# Nanobody changes against a Terrabacteria hydrolase

The target is a hydrolase from the Terrabacteria group.

Target sequence: MDGRLPTGLRAVVFDVGETLVDESRMWAELAREAGTTPFALMGMLGALIERDEDHRHVWQRLGASAPAAMPPVSRDDLYPDALDCLRAARAAGFVVGIAGNQPAATAAGLRSLGFGVDFVASSAEWQVSKPSPVFFERVVRASGVRPHEVLYVGDRLDNDVLPARAAGLRAAFLRRGPWGHIHASRPEASAADVWLNSLDELAEQFADTDEDRTSYR

Starting nanobody: QVQLQESGGGLVQAGGSLTLSCAVSGLNLDLYVMGWFRQAPGKEREFVAAIRGLSGRTYYTDSVKGRFTISRDNAKNTVFLQMNSLKPEDTAVYYCAASTSLGGITDGWEEYIAYWGQGTQVTVSS

Computed backbone of the complex, before any changes:
Amino acid sequence: MDGRLPTGLRAVVFDVGETLVDESRMWAELAREAGTTPFALMGMLGALIERDEDHRHVWQRLGASAPAAMPPVSRDDLYPDALDCLRAARAAGFVVGIAGNQPAATAAGLRSLGFGVDFVASSAEWQVSKPSPVFFERVVRASGVRPHEVLYVGDRLDNDVLPARAAGLRAAFLRRGPWGHIHASRPEASAADVWLNSLDELAEQFADTDEDRTSYR
Amino acid sequence: QVQLQESGGGLVQAGGSLTLSCAVSGLNLDLYVMGWFRQAPGKEREFVAAIRGLSGRTYYTDSVKGRFTISRDNAKNTVFLQMNSLKPEDTAVYYCAASTSLGGITDGWEEYIAYWGQGTQVTVSS
């Protein structure tokens, strides 16, 4: 982990894709539905991300039709460190939320998995998506605290880190998945408060913060 | 409050030049991709040019490459569009816009545009 966890945080809100959820299976299914291979799709997706092109162009670039919908999230899609990090945040006394650019079915699925968080929300349910400032205003309202007291955790500079910071939130940049790895070398990465390679690194900071609060007497 | 205020539009002869300005208040330019769009009568608003906050990297639609230059002055919190070799088809209302997403700016997707200016008219006569 690079940088220090900001002081004064009261809430932590996590993105879904490539933050809590390893999207590898879902992208592989999309590739097969579109009549292409996962390897070709991932290669083209990486090229688009590097060029700062919207990933939705990937289907046109492969000469394929866009599939109708993203496959549902399964419990087996969670990154191994996702649950432990959510639990560590709760144990440290934070308000914990999950909110991202997702269809309502994904949010419903995440709720049914029983993470024990204070809220789960989707862009579809809120009828507003990242990187809109309004999305981050909704995150703050759902958290019930002030903007600078919210840490938003995501893997994309353009949809997560930059717009959260622009809305007055604090941001953790998670350098995993295709966006996280490619965006890690961008100058704009300096806008984050914390730089992570895993959620285990973040969970360790929550444990340290909780120990400091309870051990100080 | 965030405000984007364009100025510098007007009437100009074909082959002429204009400089548009977008005075920005209430936002940190380093966090944004700033862009210019235009809307000709009876047409949809289209992307013209963009500049990244920290890197300063610039992007242009094909029809303006080599003729238009986007730039910014952080001390003045202002974004500029220098328009040279103007053609009648450049006639439009020009809008300043802010987004954190380059792909959102270049595709002109409204959900990606955080703020719009009110626009300034450019008319190129021949």
């Amino acid at each position: 982990m690079d940088g220090r966890l900001p002081t004064g945080l009261r809430a932590v809100v996590f993105d879904v894709g490539e933050t809590l959820v390893d999207e590898s299976r879902m992208w592989a299914e999309l590739a097969r539905e579109a009549g292409t291979t996962p390897f070709a799709l991932m290669g083209m997706l990486g090229a688009l991300i590097e060029r700062d092109e919207d990933h939705r162009h990937v289907w046109q670039r492969l000469g394929a039709s866009a599939p109708a919908a993203m496959p549902p999230v399964s419990r087996d899609d969670l990154y191994p460190d996702a649950l432990d990090c959510l639990r560590a945040a709760r144990a440290a006394g934070f308000v914990v939320g999950i909110a991202g650019n997702q269809p309502a079915a994904t949010a419903a699925g995440l709720r049914s998995l029983g993470f024990g968080v204070d809220f789960v929300a989707s862009s579809a349910e809120w009828q507003v998506s990242k990187p809109s400032p309004v999305f981050f205003e909704r995150v703050v309202r759902a958290s019930g605290v002030r903007p600078h007291e919210v840490l938003y955790v995501g893997d994309r500079l353009d949809n997560d880190v930059l717009p959260a910071r622009a809305a007055g939130l604090r941001a953790a940049f998670l350098r995993r998945g295709p966006w996280g790895h490619i965006h890690a070398s961008r100058p704009e990465a300096s806008a984050a408060d914390v730089w992570l390679n895993s959620l285990d690194e973040l969970a360790e900071q929550f444990a340290d913060t909780d120990e400091d609060r309870t051990s100080y007497r | 409050q965030v405000q984007l205020q364009e100025s510098g539009g007007g009437l100009v002869q074909a082959g002429g030049s204009l400089t548009l300005s977008c005075a920005v208040s209430g936002l940190n330019l380093d966090l944004y991709v700033m862009g210019w769009f235009r809307q000709a009568p009876g047409k949809e608003r289209e992307f013209v040019a963009a500049i990244r906050g920290l890197s300063g990297r610039t992007y242009y639609t094909d029809s303006v490459k080599g003729r238009f230059t986007i730039s910014r002055d952080n001390a003045k919190n202002t974004v500029f569009l220098q328009m040279n070799s103007l053609k009648p088809e450049d006639t439009a209302v020009y809008y300043c816009a802010a987004s954190t997403s380059l792909g959102g700016i270049t595709d002109g997707w409204e959900e990606y545009i955080a703020y719009w200016g009110q626009g300034t008219q450019v008319t190129v006569s021949s």

All structures and binding effects here are model predictions, so experiments might show something different. Residues are numbered sequentially along each chain.

## R52->K/L102->H

Our first mutant, R52->K/L102->H, sharply decreased predicted affinity. In CDR2, lysine preserved the salt bridge to target D52, while in CDR3, histidine left that aspartate for target D158 and L162. The pose shifted, and binder T100 lost its hydrogen bond to the target's D158 backbone. We kept the starting design as the current lead.

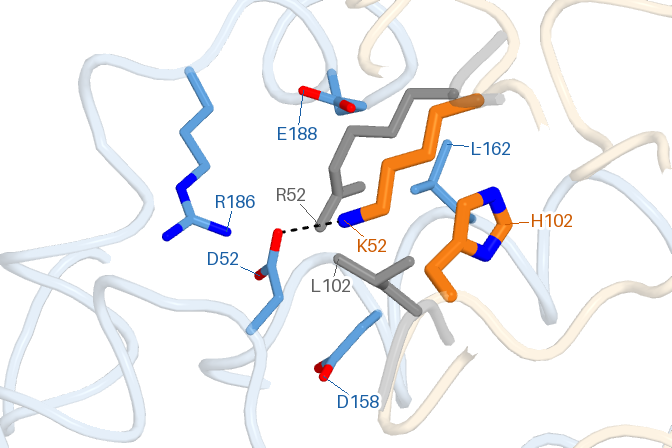
R52->K/L102->H near target D52, D158 and L162, with old side chains gray, new ones orange and target residues blue. Here and below, any dashes link polar atoms that lie close in one sampled model; the discussion ignores those that don't recur across predictions.

## L31->Y/L54->S

With L31->Y/L54->S, predicted affinity fell steeply. L31 in CDR1 had rested against target R165 and A166, and L54 in CDR2 against target P187 and E188. The mutant could not be placed reliably, so we can only suspect that tyrosine was too bulky or serine too small.

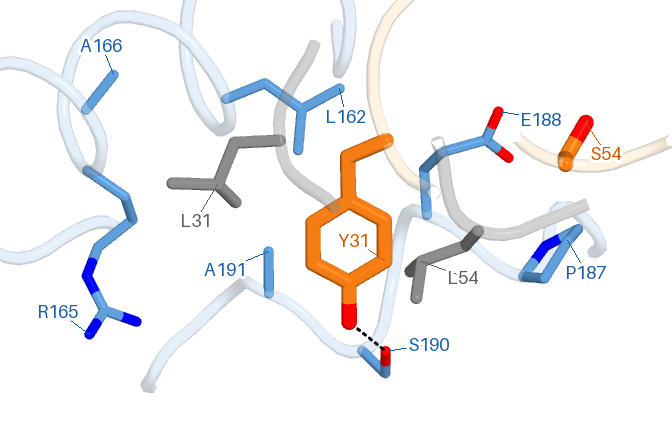
L31->Y/L54->S near target R165, A166, P187 and E188.

## L54->I/T100->L

L54->I/T100->L also brought a large decrease in predicted affinity. Isoleucine retained target P187 and E188. In CDR3, however, leucine gave up threonine's hydrogen bond to the target's D158 backbone and its contact with L162, reaching P133 and A166 instead. The longer side chain may have fitted poorly there.

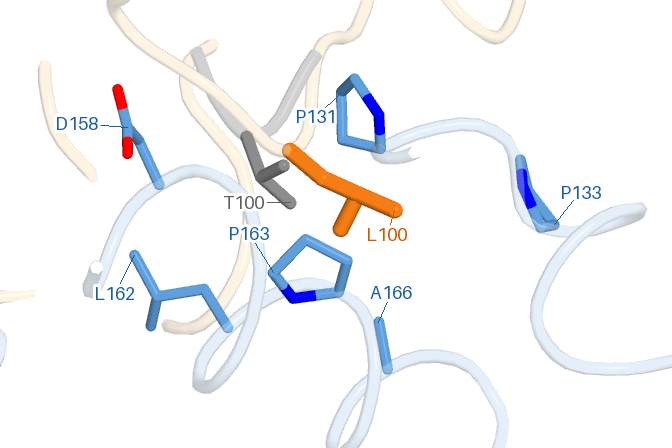
T100->L among target P133, D158, L162, P163 and A166.

## Y59->L/A114->D

Predicted affinity dropped far below the current lead's with Y59->L/A114->D. Y59 in CDR2 had only grazed target D52, while A114 in CDR3 lay against target P133. No dependable pose emerged, though pressing a carboxylate against a nonpolar proline ring would plausibly be costly.

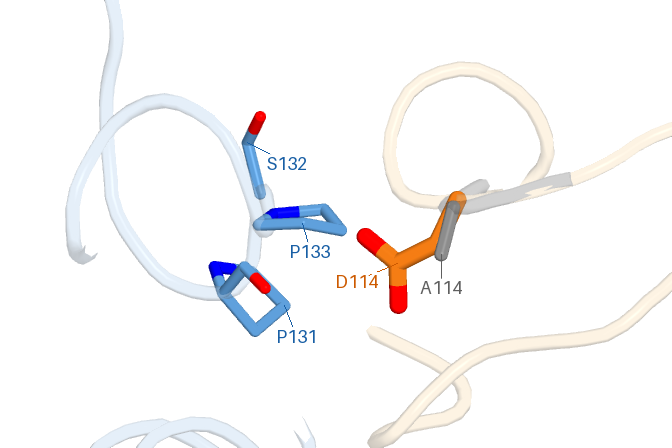
A114->D, laid onto the earlier design's pose, beside target P133.

## Y32->R/D107->G

For Y32->R/D107->G, the predicted loss of affinity was again large. Y32 in CDR1 had covered target A166, and D107 in CDR3 had hydrogen-bonded to target H57 while sitting near the like-charged D54. Any relief of that repulsion apparently fell short, but the pose was too uncertain to say why.

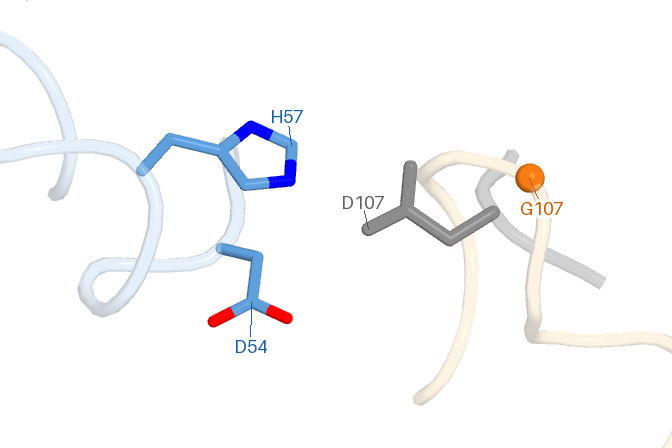
D107->G near target D54 and H57.

## Y32->W/Y112->F

The aromatic swaps Y32->W/Y112->F decreased predicted affinity substantially. Tryptophan added a contact with target L162, while binder L31 was displaced from target R165 and A166. In CDR3, phenylalanine lost tyrosine's hydrogen bonds to target D54 and R56, along with its contact with P131. Either disturbance could have mattered.

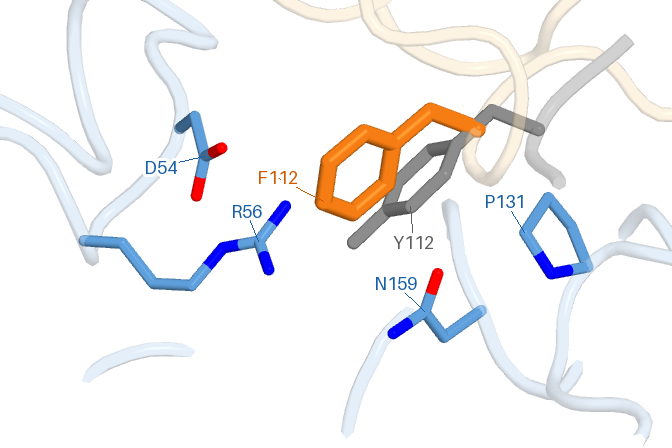
Y112->F near target D54, R56 and P131.

## T100->A/D107->Y

Next came T100->A/D107->Y, and predicted affinity went down markedly. Alanine lacks the hydroxyl that had bonded to the target's D158 backbone, and tyrosine is much bulkier than the aspartate that had met target H57. Without a trustworthy pose, we could not separate these possibilities.

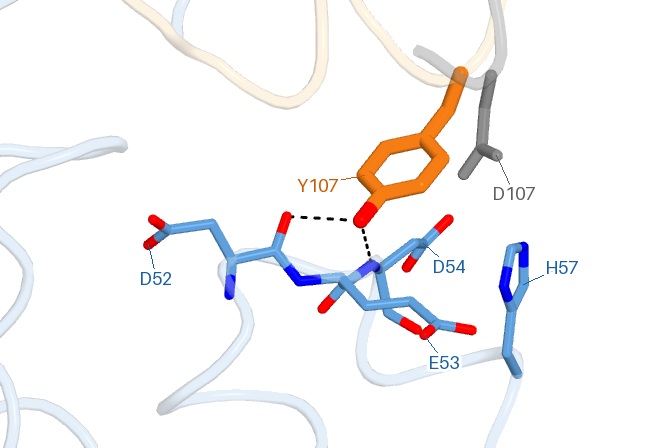
D107->Y near target D54 and H57.

## L31->I/S55->K

L31->I/S55->K produced a steep decrease in predicted affinity. S55 in CDR2 had only brushed target P187 and E188, and lysine might in principle have paired with that glutamate. Isoleucine, branching nearer the backbone than leucine, may have suited target R165 and A166 less well. The binding arrangement remained unresolved.

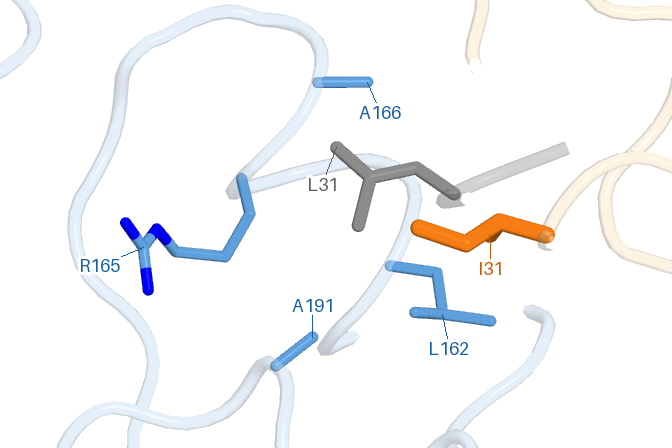
L31->I near target R165 and A166.

## S101->R/I113->V

With S101->R/I113->V, both in CDR3, predicted affinity increased. Serine had hardly engaged the target, whereas arginine formed a salt bridge with target D158 and a hydrogen bond to N159, despite the nearby positive R156. Position 113 made no steady contact before or after.

Elsewhere, binder L102 gained a backbone hydrogen bond to target D158, and binder R52 and R57 gained salt bridges to target E188 and D52, respectively. These additions presumably outweighed losses such as binder D107's bond to target H57. We carried both changes forward as the current lead.

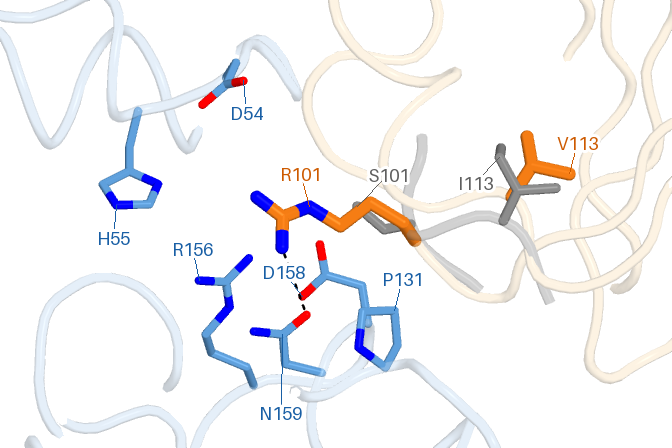
S101->R/I113->V with target P131, R156, D158 and N159.

## L31->V/R52->F

Against this new lead, L31->V/R52->F greatly decreased predicted affinity and gave no reliable pose. Phenylalanine could not replace arginine's salt bridges to target D52 and E188, and valine offered less reach toward target R165 and A166. Both were plausible costs.

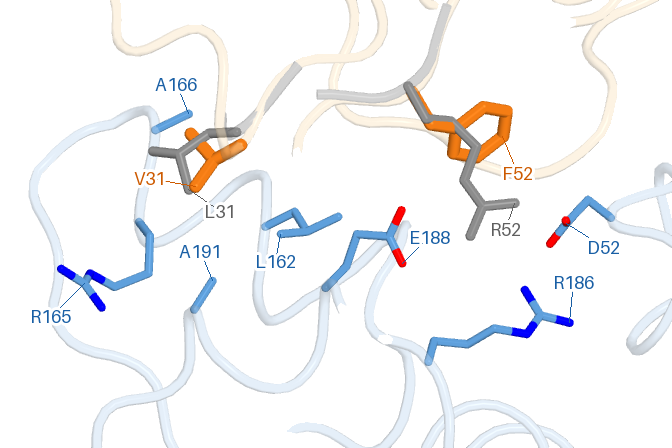
L31->V/R52->F near target D52, R165, A166 and E188.

## G104->P/Y115->F

Predicted affinity decreased heavily for the CDR3 pair G104->P/Y115->F. Glycine had made a backbone-to-backbone hydrogen bond with target D52, which disappeared with proline, a rigid residue lacking an amide hydrogen. Phenylalanine only skimmed target P133, where tyrosine had sat snugly. Binder R101 and L102 also lost hydrogen bonds, suggesting a wider disturbance of the loop.

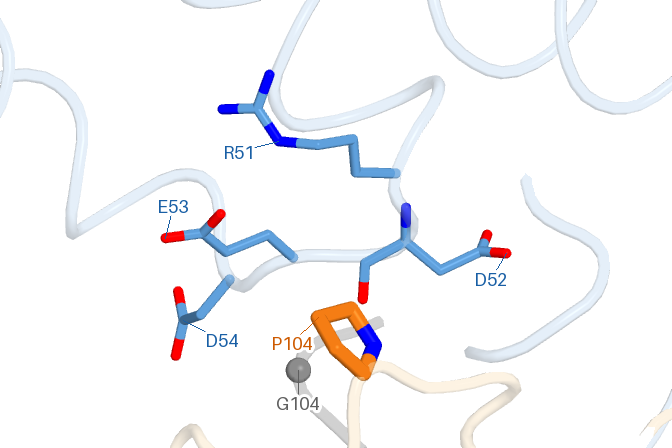
G104->P beside target R51 and D52.

## L31->I/T100->L

Combining L31->I/T100->L left predicted affinity far lower, with no credible pose. L31 had contacted target R165 and A166, and T100 the neighboring L162, P163 and D158 backbone. Both changes had appeared in earlier mutants with large losses, hinting that this helical surface was sensitive to side-chain shape.

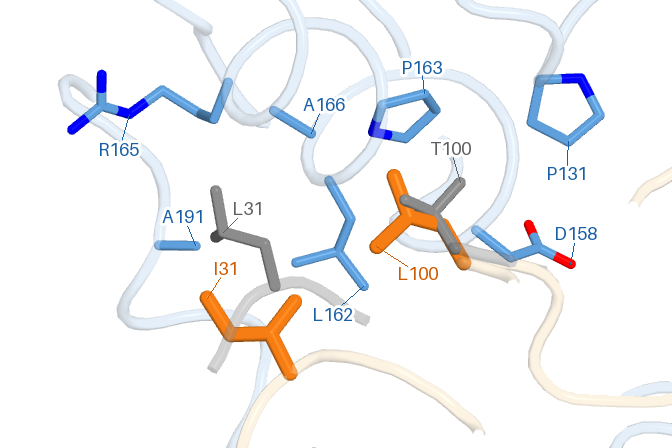
L31->I/T100->L near target D158, L162, P163, R165 and A166.

## L102->F/Y112->W

L102->F/Y112->W increased predicted affinity. Phenylalanine kept leucine's contacts with target D158, L162 and E188 and the backbone bond to D158, and also reached D52, L157 and H183. Its broad ring probably filled this site more completely.

Tryptophan stayed against target P131 and traded tyrosine's hydrogen bond to R56 for packing, while binder T100 lost its bond to the target backbone. We could not divide the credit, and both changes entered the current lead.

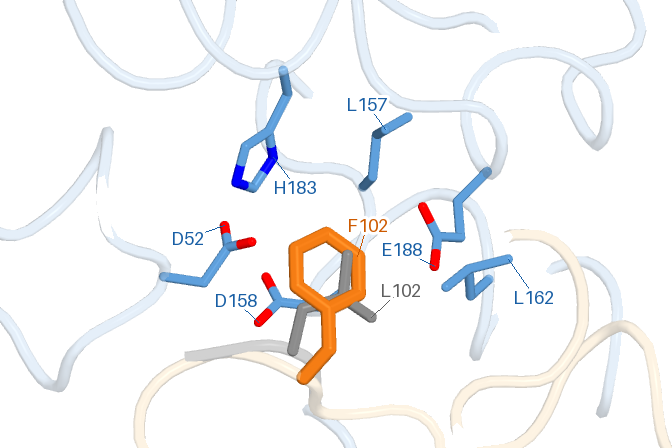
L102->F among target D52, L157, D158, L162, H183 and E188.

## L31->I/R101->T

A large decrease in predicted affinity followed L31->I/R101->T. Isoleucine retained target R165 and A166 and added L162. Threonine, perhaps too short, made only glancing contact with target P131, D158 and N159, where arginine had packed and formed polar bonds. Binder W112 also came away from target R56.

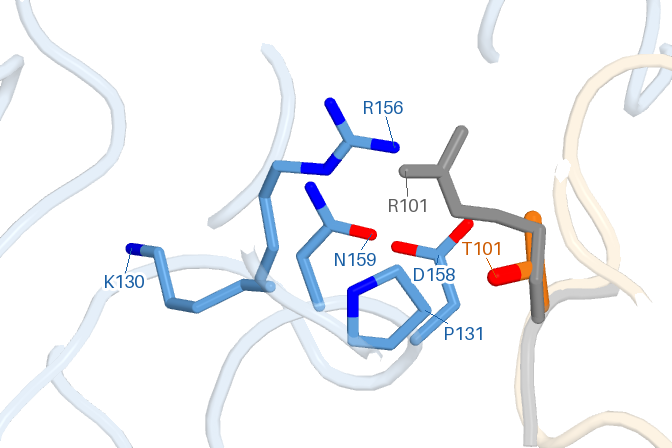
R101->T near target P131, D158 and N159.

## S55->G/R101->L

S55->G/R101->L left predicted affinity essentially unchanged. Glycine gave up serine's hydrogen bond to target E188. Leucine lost arginine's salt bridge and hydrogen bond but still lay against target P131 and D158, and binder T100 regained its bond to the D158 backbone. This suggested that packing at position 101 might matter as much as charge. The current lead stayed in place.

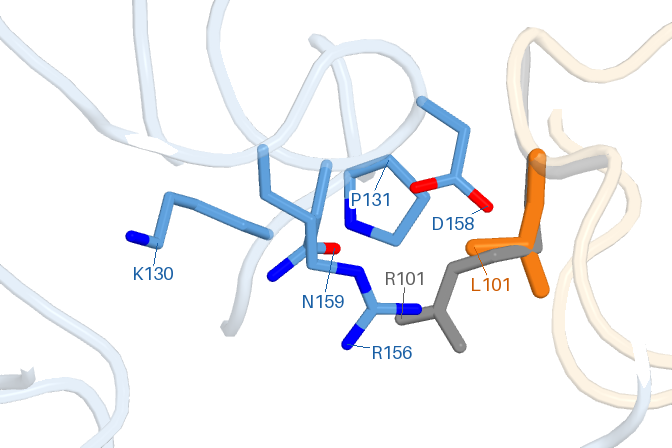
R101->L near target P131, D158 and N159.

## T100->L/R101->L

For T100->L/R101->L, predicted affinity decreased drastically, and the pose was undetermined. Since leucine at 101 had just been tolerated, albeit with another partner change, suspicion fell on replacing the compact threonine against target L162 and P163.

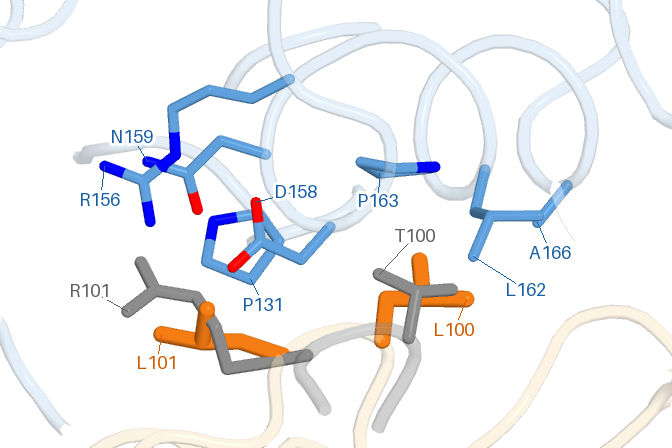
T100->L/R101->L near target P131, D158, L162 and P163.

## T100->L/F102->G

T100->L/F102->G likewise cut predicted affinity severely, leaving no convincing pose. Besides altering the contact with target L162 and P163, it removed the ring that had spanned target D52, L157 and H183, probably leaving that site empty.

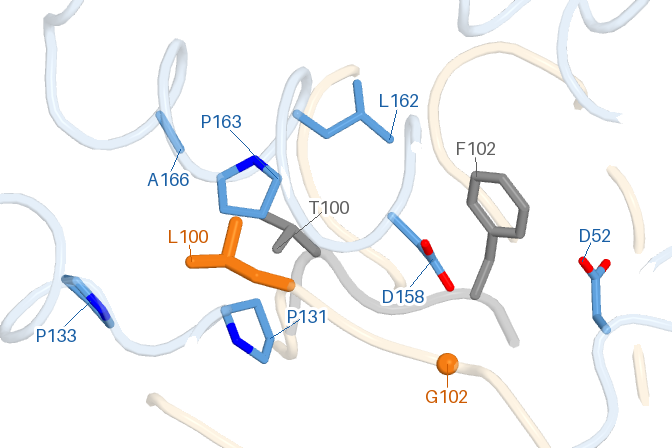
T100->L/F102->G near target D52, D158, L162 and P163.

## The design with S101->R/L102->F/Y112->W/I113->V

The best design overall carried these four CDR3 changes. Its predicted affinity was far above the starting nanobody's, and its interface was modelled with confidence.

Final sequence: QVQLQESGGGLVQAGGSLTLSCAVSGLNLDLYVMGWFRQAPGKEREFVAAIRGLSGRTYYTDSVKGRFTISRDNAKNTVFLQMNSLKPEDTAVYYCAASTRFGGITDGWEEWVAYWGQGTQVTVSS

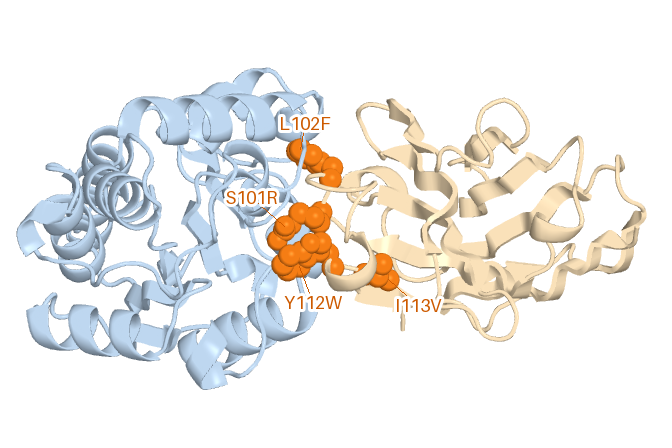
The whole final complex, with the target pale blue, the binder pale orange and the changed side chains as orange spheres.

## What this target wants from a binder

Because changes came in pairs, these preferences are inferences. The predictions favor a CDR3 gathered around target D158: a compact threonine at binder position 100, arginine or possibly leucine at 101, phenylalanine at 102, and glycines at 103 and 104 making backbone hydrogen bonds. Further along, they favor binder E111 paired with target R56, W112 against R56 and P131, and A114 and Y115 against P133.

In CDR2, the favored design has arginines at 52 and 57 facing target D52, with the former also reaching E188, and leucine at 54 against target P187. In CDR1, binder L31 and Y32 cover target A166.

The predictions argue against replacing binder L31 or T100, since every mutant that did so lost heavily. They also caution against removing the positive charge at 52, shortening 101 or 102, introducing proline at 104, or placing an acid against target P133.